# A nanobody against a YCII-related domain, one swap at a time

The starting design was a nanobody that sat across a loop, a helix and the neighbouring strands of a YCII-related domain-containing protein from Propionibacteriales. All structures and binding changes here were computed, and none was measured in the lab.

Target: MQFLISVMGDETGTATPEELAATAEFNQRLEAAGQFVFVDGLAAPSTATVVDARGEAPVITDGPFLETKEYLAGFWIIEAPDRETALRLAAEGSKACNGVVEVRPFQTL

Starting nanobody: DVQLQESGGGLVQAGGSLRLSCAASGSISYFLQTGWWRQAPGKEREFVARILQNGTIELADSVKGRFTISIDSAENTLALQMNRLKPEDTAVYYCFAKFFSQYWGQGTQVTVSS

A model of the two together, with the target as the first chain:
């Protein structure tokens, strides 16, 4: 099963060298266990654009879909056999990056 | 907090070479991506070169065959070797690193005279 582990950040957040190292080590453990699928960070929400083309003409709006103090800053995609394993891995990731994470399973069907 | 500092910019004649370096307060190899962008006067900042965490290297078409990007693990620096420089390469060059945040250096000026 694949899970999305979303890292919540804010405009003031920066990593320390220790958090950078801990996250790199966590990623290496994920790879060694066959649990790593993908990891990346996102640019600030101010770089976002909302596109709605469901109507007759596209509507394009600068900025994020929702203005929030905390937002999706980055994410992992992991492979885990069940939700309990995914939550344990997410807890390791949360400690490593010193961030709040959200765990969501991908659709199985 | 992670910080980036560029060095190695300067004035050089067309056809010449420069080597830029970027020092980081964390291990440069631990970022998800590291690279170089540049900005010429009155223009948008543009991509030059990057290294992904898996070692994949990407170069802008305008610098392929002339520029080389590398990580020096012993010195903990990201380097940009710039050969066969052209006046069009004149810009402020910024070191860039990605984690769950973006990190930019202050920039180093490269000026290529004809």
């Amino acid at each position: 099963m694949q899970f999305l582990i979303s890292v919540m950040g804010d405009e003031t957040g920066t990593a320390t060298p220790e958090e950078l190292a801990a996250t790199a080590e966590f990623n290496q453990r994920l790879e060694a266990a066959g649990q790593f699928v993908f990891v990346d960070g996102l640019a600030a929400p101010s770089t976002a654009t909302v596109v709605d083309a469901r109507g007759e003409a596209p509507v394009i709006t600068d900025g994020p879909f929702l203005e929030t103090k905390e937002y999706l800053a980055g994410f992992w995609i992991i492979e885990a056999p069940d939700r309990e394993t995914a939550l344990r891995l997410a807890a390791e990731g949360s400690k490593a990056c010193n961030g709040v994470v959200e765990v969501r399973p991908f659709q199985t069907l | 907090d992670v910080q980036l500092q560029e060095s190695g910019g300067g004035l050089v004649q067309a056809g010449g070479s420069l080597r830029l370096s970027c020092a980081a307060s964390g291990s440069i190899s631990y970022f998800l991506q590291t690279g170089w962008w540049r900005q010429a006067p009155g223009k948008e900042r543009e991509f030059v070169a990057r290294i992904l965490q898996n070692g994949t290297i990407e170069l802008a078409d305008s610098v392929k065959g002339r520029f080389t990007i590398s990580i020096d693990s012993a010195e903990n620096t990201l380097a940009l070797q710039m050969n066969r420089l052209k006046p069009e390469d004149t810009a402020v060059y910024y070191c860039f690193a990605k984690f769950f945040s973006q990190y930019w250096g202050q920039g180093t000026q490269v000026t290529v005279s004809s």

Numbering runs sequentially along each chain, without an antibody numbering scheme.

In the binder's CDR3, Phe100 nestled among target Val7, Val39, Asp40, Gly74, Trp76 and Cys97, while Lys98 formed a salt bridge with target Asp40. From CDR1, Tyr30 and Phe31 leaned on the target helix around Leu20, and Leu32 reached the strand beside it. The binder's Asp1, Val2 and Tyr103 made hydrogen bonds to the target loop at Thr14 and Ala15. Each variant was built on the best design so far, the current lead.

## The target's strands

Grafting serine 27 to valine and phenylalanine 100 to tyrosine onto the starting design greatly loosened its predicted grip. Binder Ser27 had only grazed target Leu20, whereas Phe100 occupied a mostly hydrophobic pocket. The variant could not be placed reliably on the target. Burying tyrosine's hydroxyl without a hydrogen-bond partner would be costly, but the two swaps came together, so neither could be blamed alone.

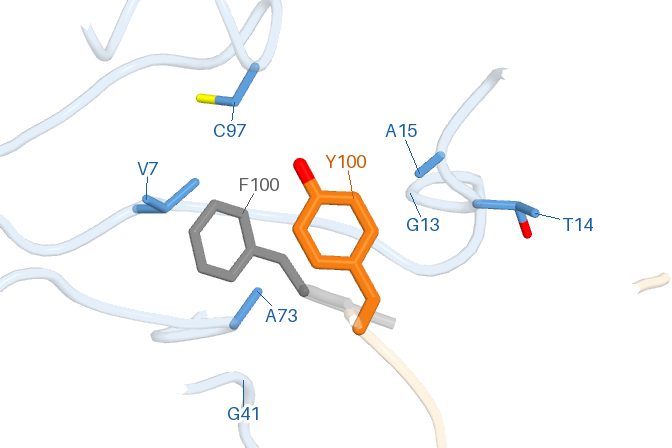
Phenylalanine 100 to tyrosine near target Val7, Ala73 and Cys97, with the old side chain gray, the new one orange and target residues blue. In every panel, a dashed line is a polar contact in that particular model; the text goes by what most predictions agree on, which may be fewer bonds.

Swapping leucine 32 to lysine had a strongly unfavorable effect on predicted binding. This CDR1 leucine had rested against target Val39 and Asp40, and with lysine no dependable pose emerged. A positive charge near an aspartate looks attractive, but binder Lys98 already paired with Asp40, and the spot probably needed nonpolar cover for Val39.

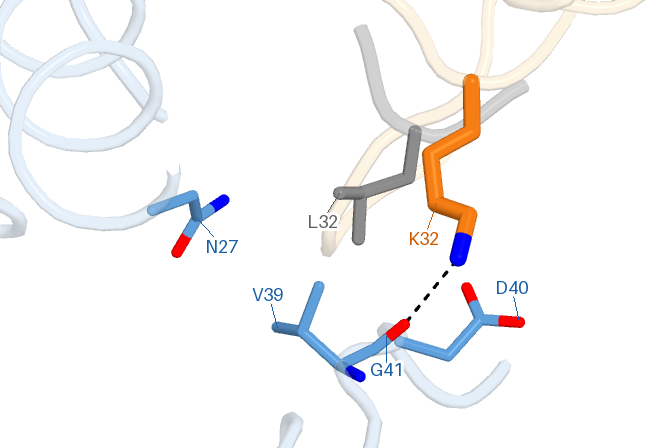
Leucine 32 to lysine beside target Asn27, Val39 and Asp40.

Modelled binding after leucine 32 to valine deteriorated sharply, again leaving the pose uncertain. Valine is hydrophobic too, but it is shorter and branches next to the backbone. Reaching target Val39 and Asp40 apparently took length as well as a greasy surface.

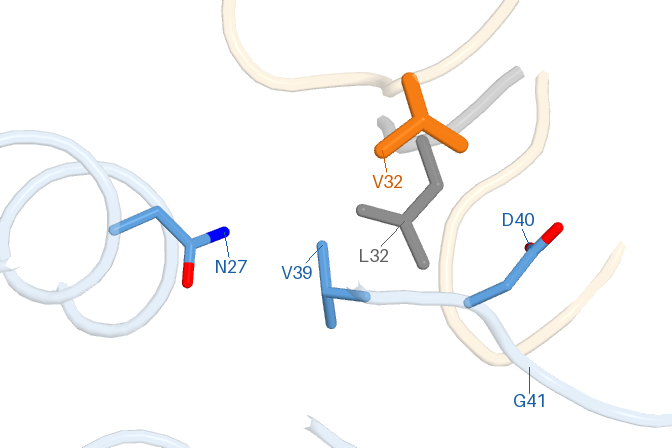
Leucine 32 to valine beside target Val39, Asp40 and Gly41.

## The binder's CDR2

In the glutamate 58 to aspartate variant, the predicted interaction was weakened. Neither residue made lasting contact with the target, and the charge was the same, so the contacts did not explain the loss.

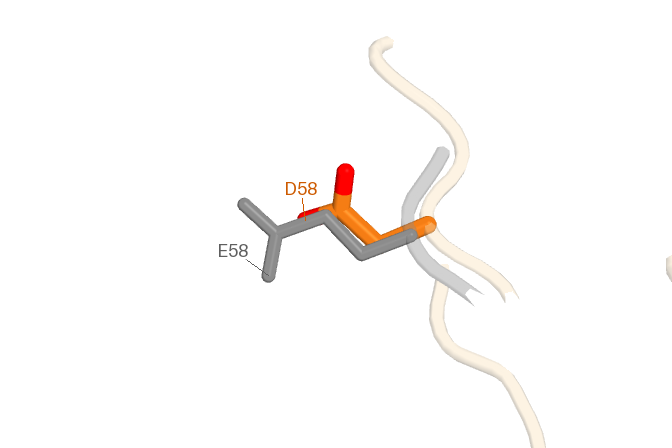
Glutamate 58 to aspartate, with no target residue close enough to be drawn.

## Around the target helix

After phenylalanine 99 to leucine, the modelled interface was plausibly less stable. Binder Phe99 had lain against target Ala15, Leu20 and Thr23, where the loop runs into the helix. The leucine variant had no well-defined placement, suggesting that a smaller aliphatic side chain could not stand in for the broad ring.

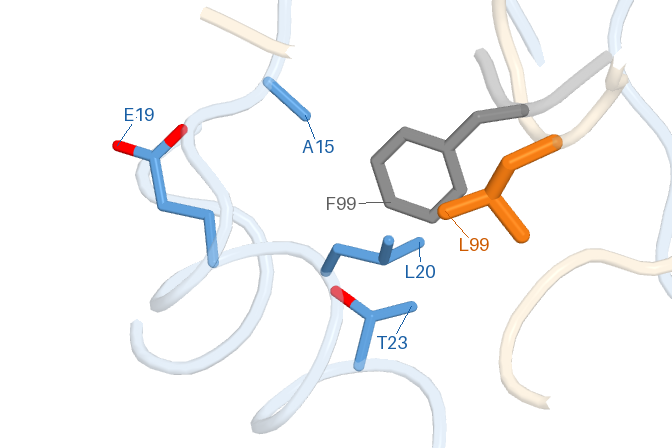
Phenylalanine 99 to leucine among target Ala15, Leu20 and Thr23.

Putting glycine 26 to lysine into the current lead was predicted to loosen its hold considerably. The CDR1 glycine had brushed target Pro17 and Leu20, and the lysine version found no convincing pose. There may have been too little room for a side chain, or the binder's loop may have needed a backbone shape that suits glycine.

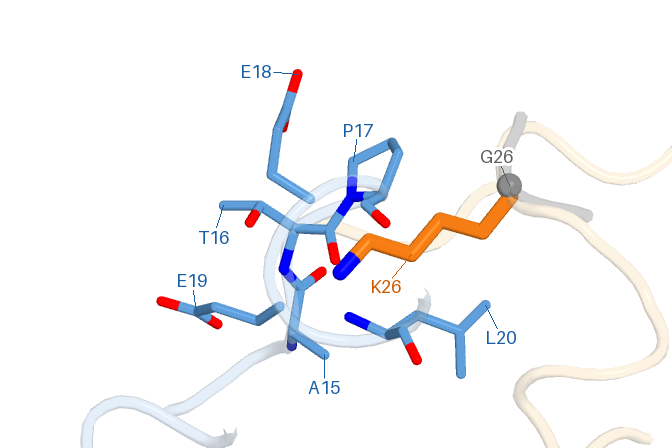
Glycine 26 to lysine near target Pro17 and Leu20, with the variant laid onto the earlier design's pose.

The pairing of phenylalanine 99 to histidine with glutamine 102 to tryptophan was unfavorable for computed binding. His99 kept the contacts with target Ala15, Leu20 and Thr23, but Trp102 gave up the one Gln102 had with target Ala43. Elsewhere, binder Lys98 gained a hydrogen bond to the backbone of target Gly41, and Phe100 lost touch with target Cys97. Either the more polar ring at 99 or the bulk at 102 could have been responsible.

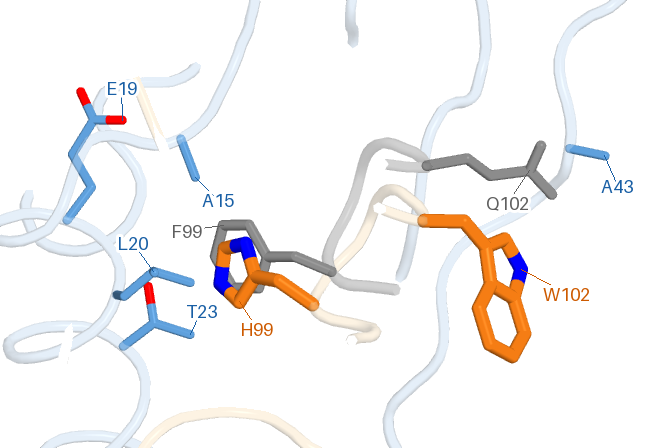
Phenylalanine 99 to histidine and glutamine 102 to tryptophan, with target Ala15, Leu20, Thr23 and Ala43.

Predicted binding after phenylalanine 31 to leucine fell steeply. Binder Phe31 had packed against target Leu20 alone, yet the model could not settle on a pose without it. The ring may have covered that leucine better, or helped hold CDR1 in shape.

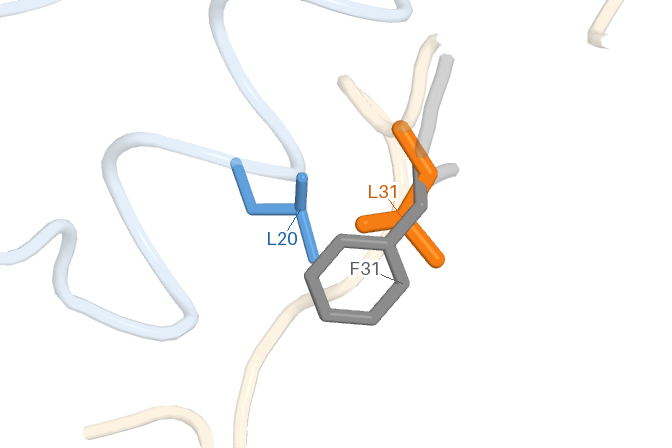
Phenylalanine 31 to leucine beside target Leu20, with the variant laid onto the earlier design's pose.

## The loop leading into the helix

With tyrosine 103 to serine, the modelled interaction was weakened. This tyrosine at the end of CDR3 had hydrogen-bonded to the backbone of target Ala15, while serine made no persistent contact. Serine also carries a hydroxyl, but presumably held it too far away.

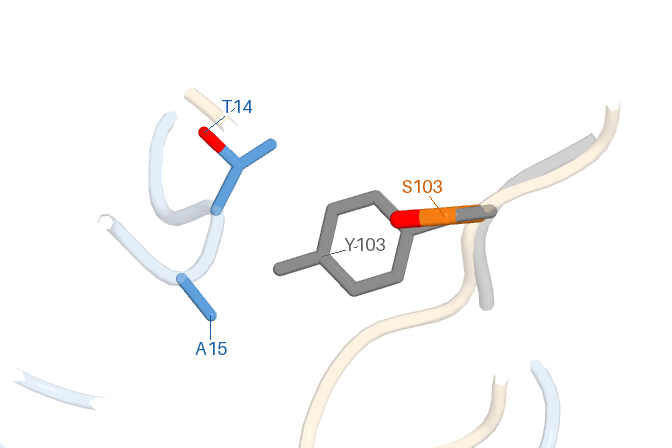
Tyrosine 103 to serine near target Thr14 and Ala15.

The predicted interface after tyrosine 103 to aspartate was plausibly far less stable, and no trustworthy pose remained. Like serine, aspartate lacks the reach that tyrosine used to meet target Ala15. It also brought a negative charge toward an acidic stretch of the target, which may explain the larger loss.

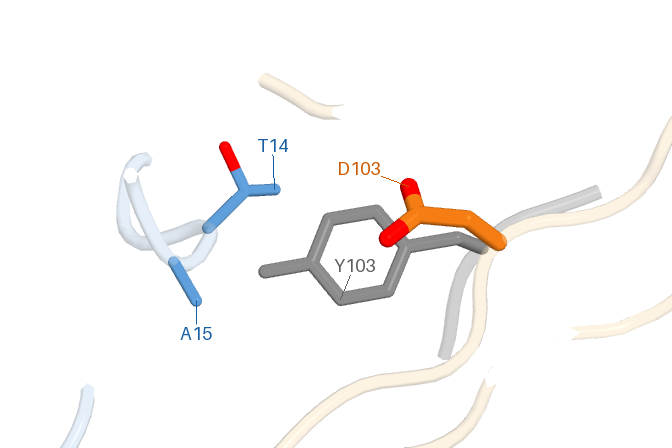
Tyrosine 103 to aspartate near target Thr14 and Ala15.

Grafting serine 101 to glutamine onto the current lead improved its predicted grip. The CDR3 serine had only skimmed target Gly13 and Thr14, and glutamine packed against both. Its extra length probably filled a gap while staying polar enough for an exposed loop. Although binder Asp1 lost its hydrogen bond to target Thr14, this variant became the current lead.

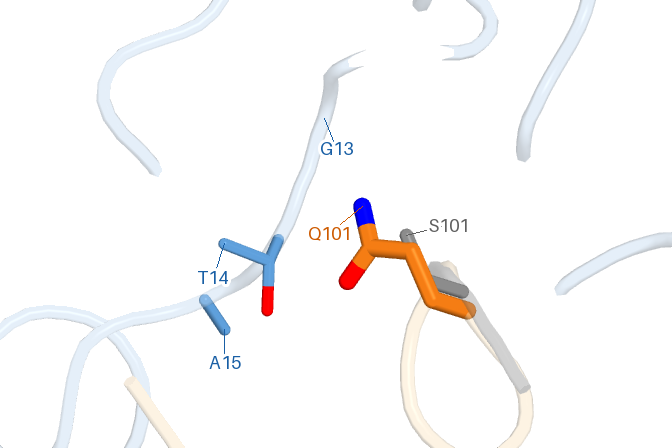
Serine 101 to glutamine beside target Gly13, Thr14 and Ala15.

## The helix face and the pocket beside it

Changing tyrosine 30 to aspartate was favorable for predicted binding. Binder Asp30 touched the same target residues as the tyrosine had, Leu20, Ala21 and Ala24, so the contacts offered no clear reason, though the ring was evidently dispensable. The swap joined Gln101 in the current lead.

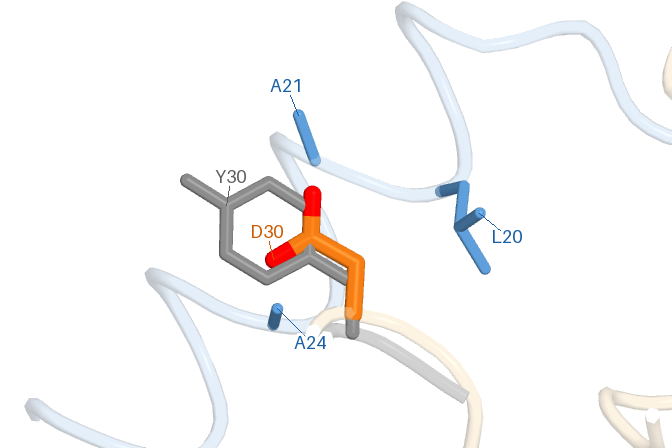
Tyrosine 30 to aspartate against target Leu20, Ala21 and Ala24.

Computed binding after phenylalanine 100 to isoleucine deteriorated badly. Binder Phe100 had touched target Val7, Val39, Asp40, Gly74, Trp76 and Cys97, whereas isoleucine met only Ala73. Binder Gln101 also came away from target Gly13. The pocket seemed to need the depth and flat shape of the ring, which a short, branched side chain could not supply.

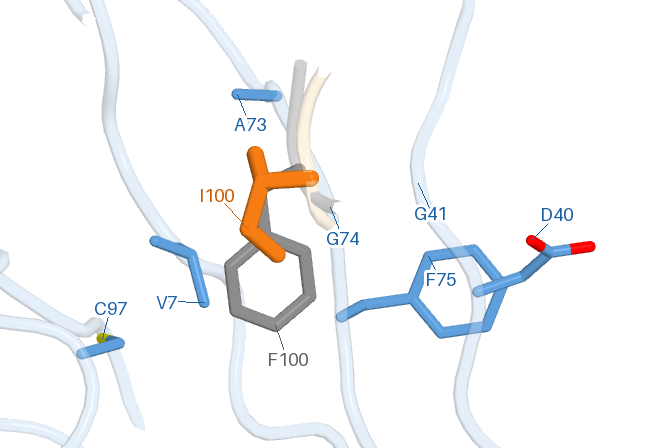
Phenylalanine 100 to isoleucine among target Val7, Ala73, Gly74 and Cys97.

In the glycine 26 to asparagine variant, the predicted interaction was greatly weakened. Where glycine had just brushed target Pro17, asparagine hydrogen-bonded to its backbone and packed against both it and Leu20. Binder Gln101 also gained a hydrogen bond to the backbone of target Ala15. However, binder Asp1 left target Thr14, Val2 lost its backbone hydrogen bond with Ala15, and Phe99 slipped off Ala15. As may have happened with lysine, a side chain here probably displaced its neighbours, costing more than its own contacts were worth.

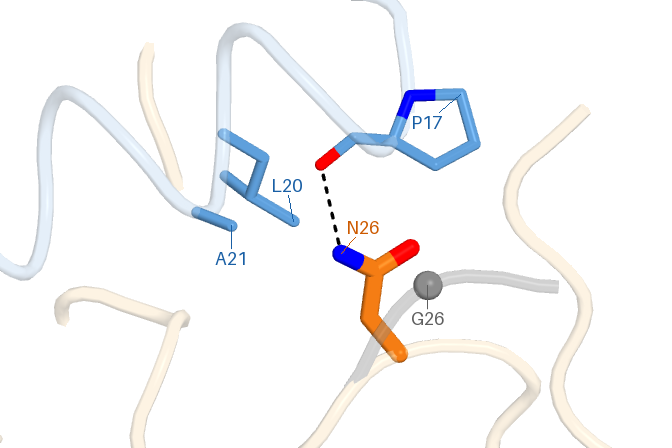
Glycine 26 to asparagine beside target Pro17, Leu20 and Ala21.

## Where helix meets strand

Combining aspartate 30 to glutamate with leucine 32 to serine made the modelled interface look much less stable. Binder Asp30 had rested on the target helix and Leu32 on Val39 and Asp40, but the variant gave no reliable pose. A small polar residue at 32 fitted the earlier losses there, although glutamate's share could not be separated out.

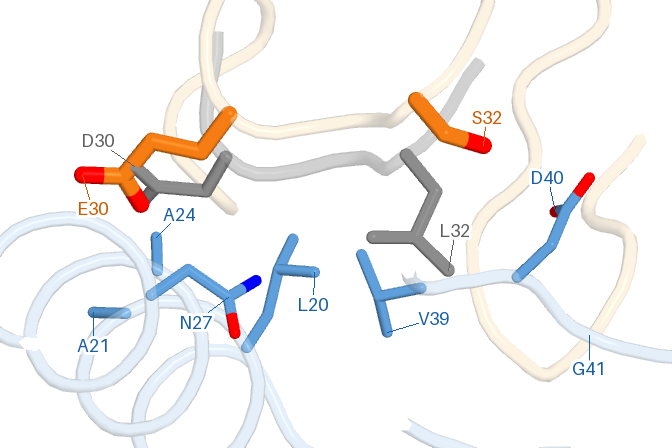
Aspartate 30 to glutamate and leucine 32 to serine, with target Leu20, Ala24, Val39 and Asp40.

Adding leucine 32 to phenylalanine and glutamine 102 to glutamate tightened the current lead's predicted grip. Binder Phe32 kept the contacts with target Val39 and Asp40 and also reached Thr23, bridging strand and helix. Glu102 settled against target Ala43, which the glutamine by then only grazed. A larger hydrophobic residue at 32 suited the earlier pattern, but neither swap was tested alone. Both were kept.

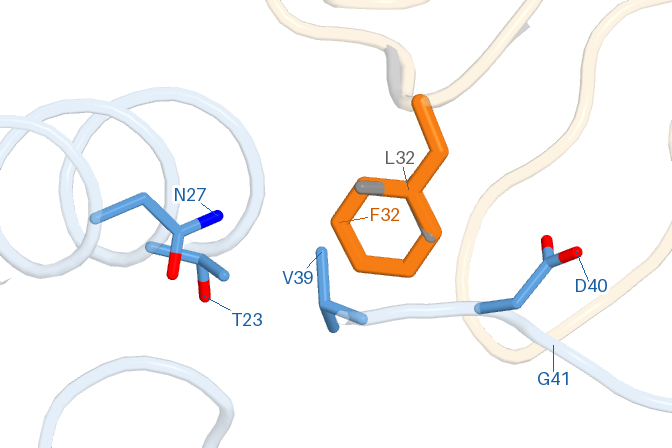
Leucine 32 to phenylalanine beside target Thr23, Val39 and Asp40.

## What this target wants

The best design overall carried Asp30, Phe32, Gln101 and Glu102. It was predicted to bind much better than the start, with a confidently modelled interface.

Final nanobody: DVQLQESGGGLVQAGGSLRLSCAASGSISDFFQTGWWRQAPGKEREFVARILQNGTIELADSVKGRFTISIDSAENTLALQMNRLKPEDTAVYYCFAKFFQEYWGQGTQVTVSS

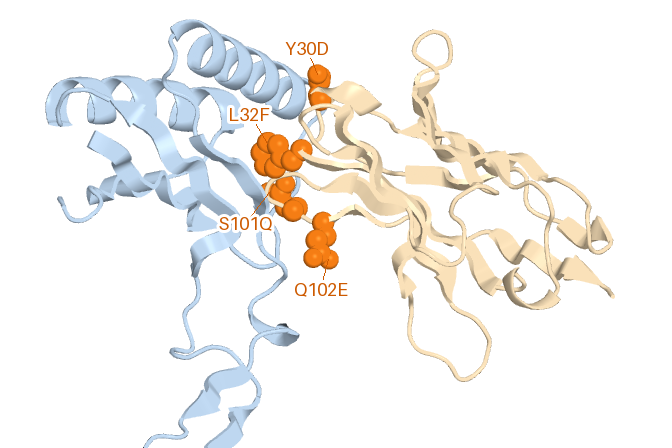
The whole final complex, with the target pale blue, the binder pale orange and the side chains that differ from the start as orange spheres.

The predictions favored an aromatic core on the binder: Phe100 in the pocket by target Val7 and Trp76, Phe99 and Phe31 around target Leu20, and a large hydrophobic residue at 32 over target Val39. Around that core they favored polar groups with enough reach, namely Gln101 and Tyr103 at the target's Gly13 to Ala15 loop. Aspartate was preferred to tyrosine at binder position 30, while Glu102 was supported only alongside Phe32. Binder Lys98's salt bridge to target Asp40 and Val2's backbone bond to target Ala15 were present at both start and finish, though neither residue was varied.

On the binder, the predictions argued against replacing the core rings with aliphatic side chains, putting a short or positively charged residue at 32, shortening Tyr103 or Glu58, and giving up glycine at 26, even for a residue that made new contacts.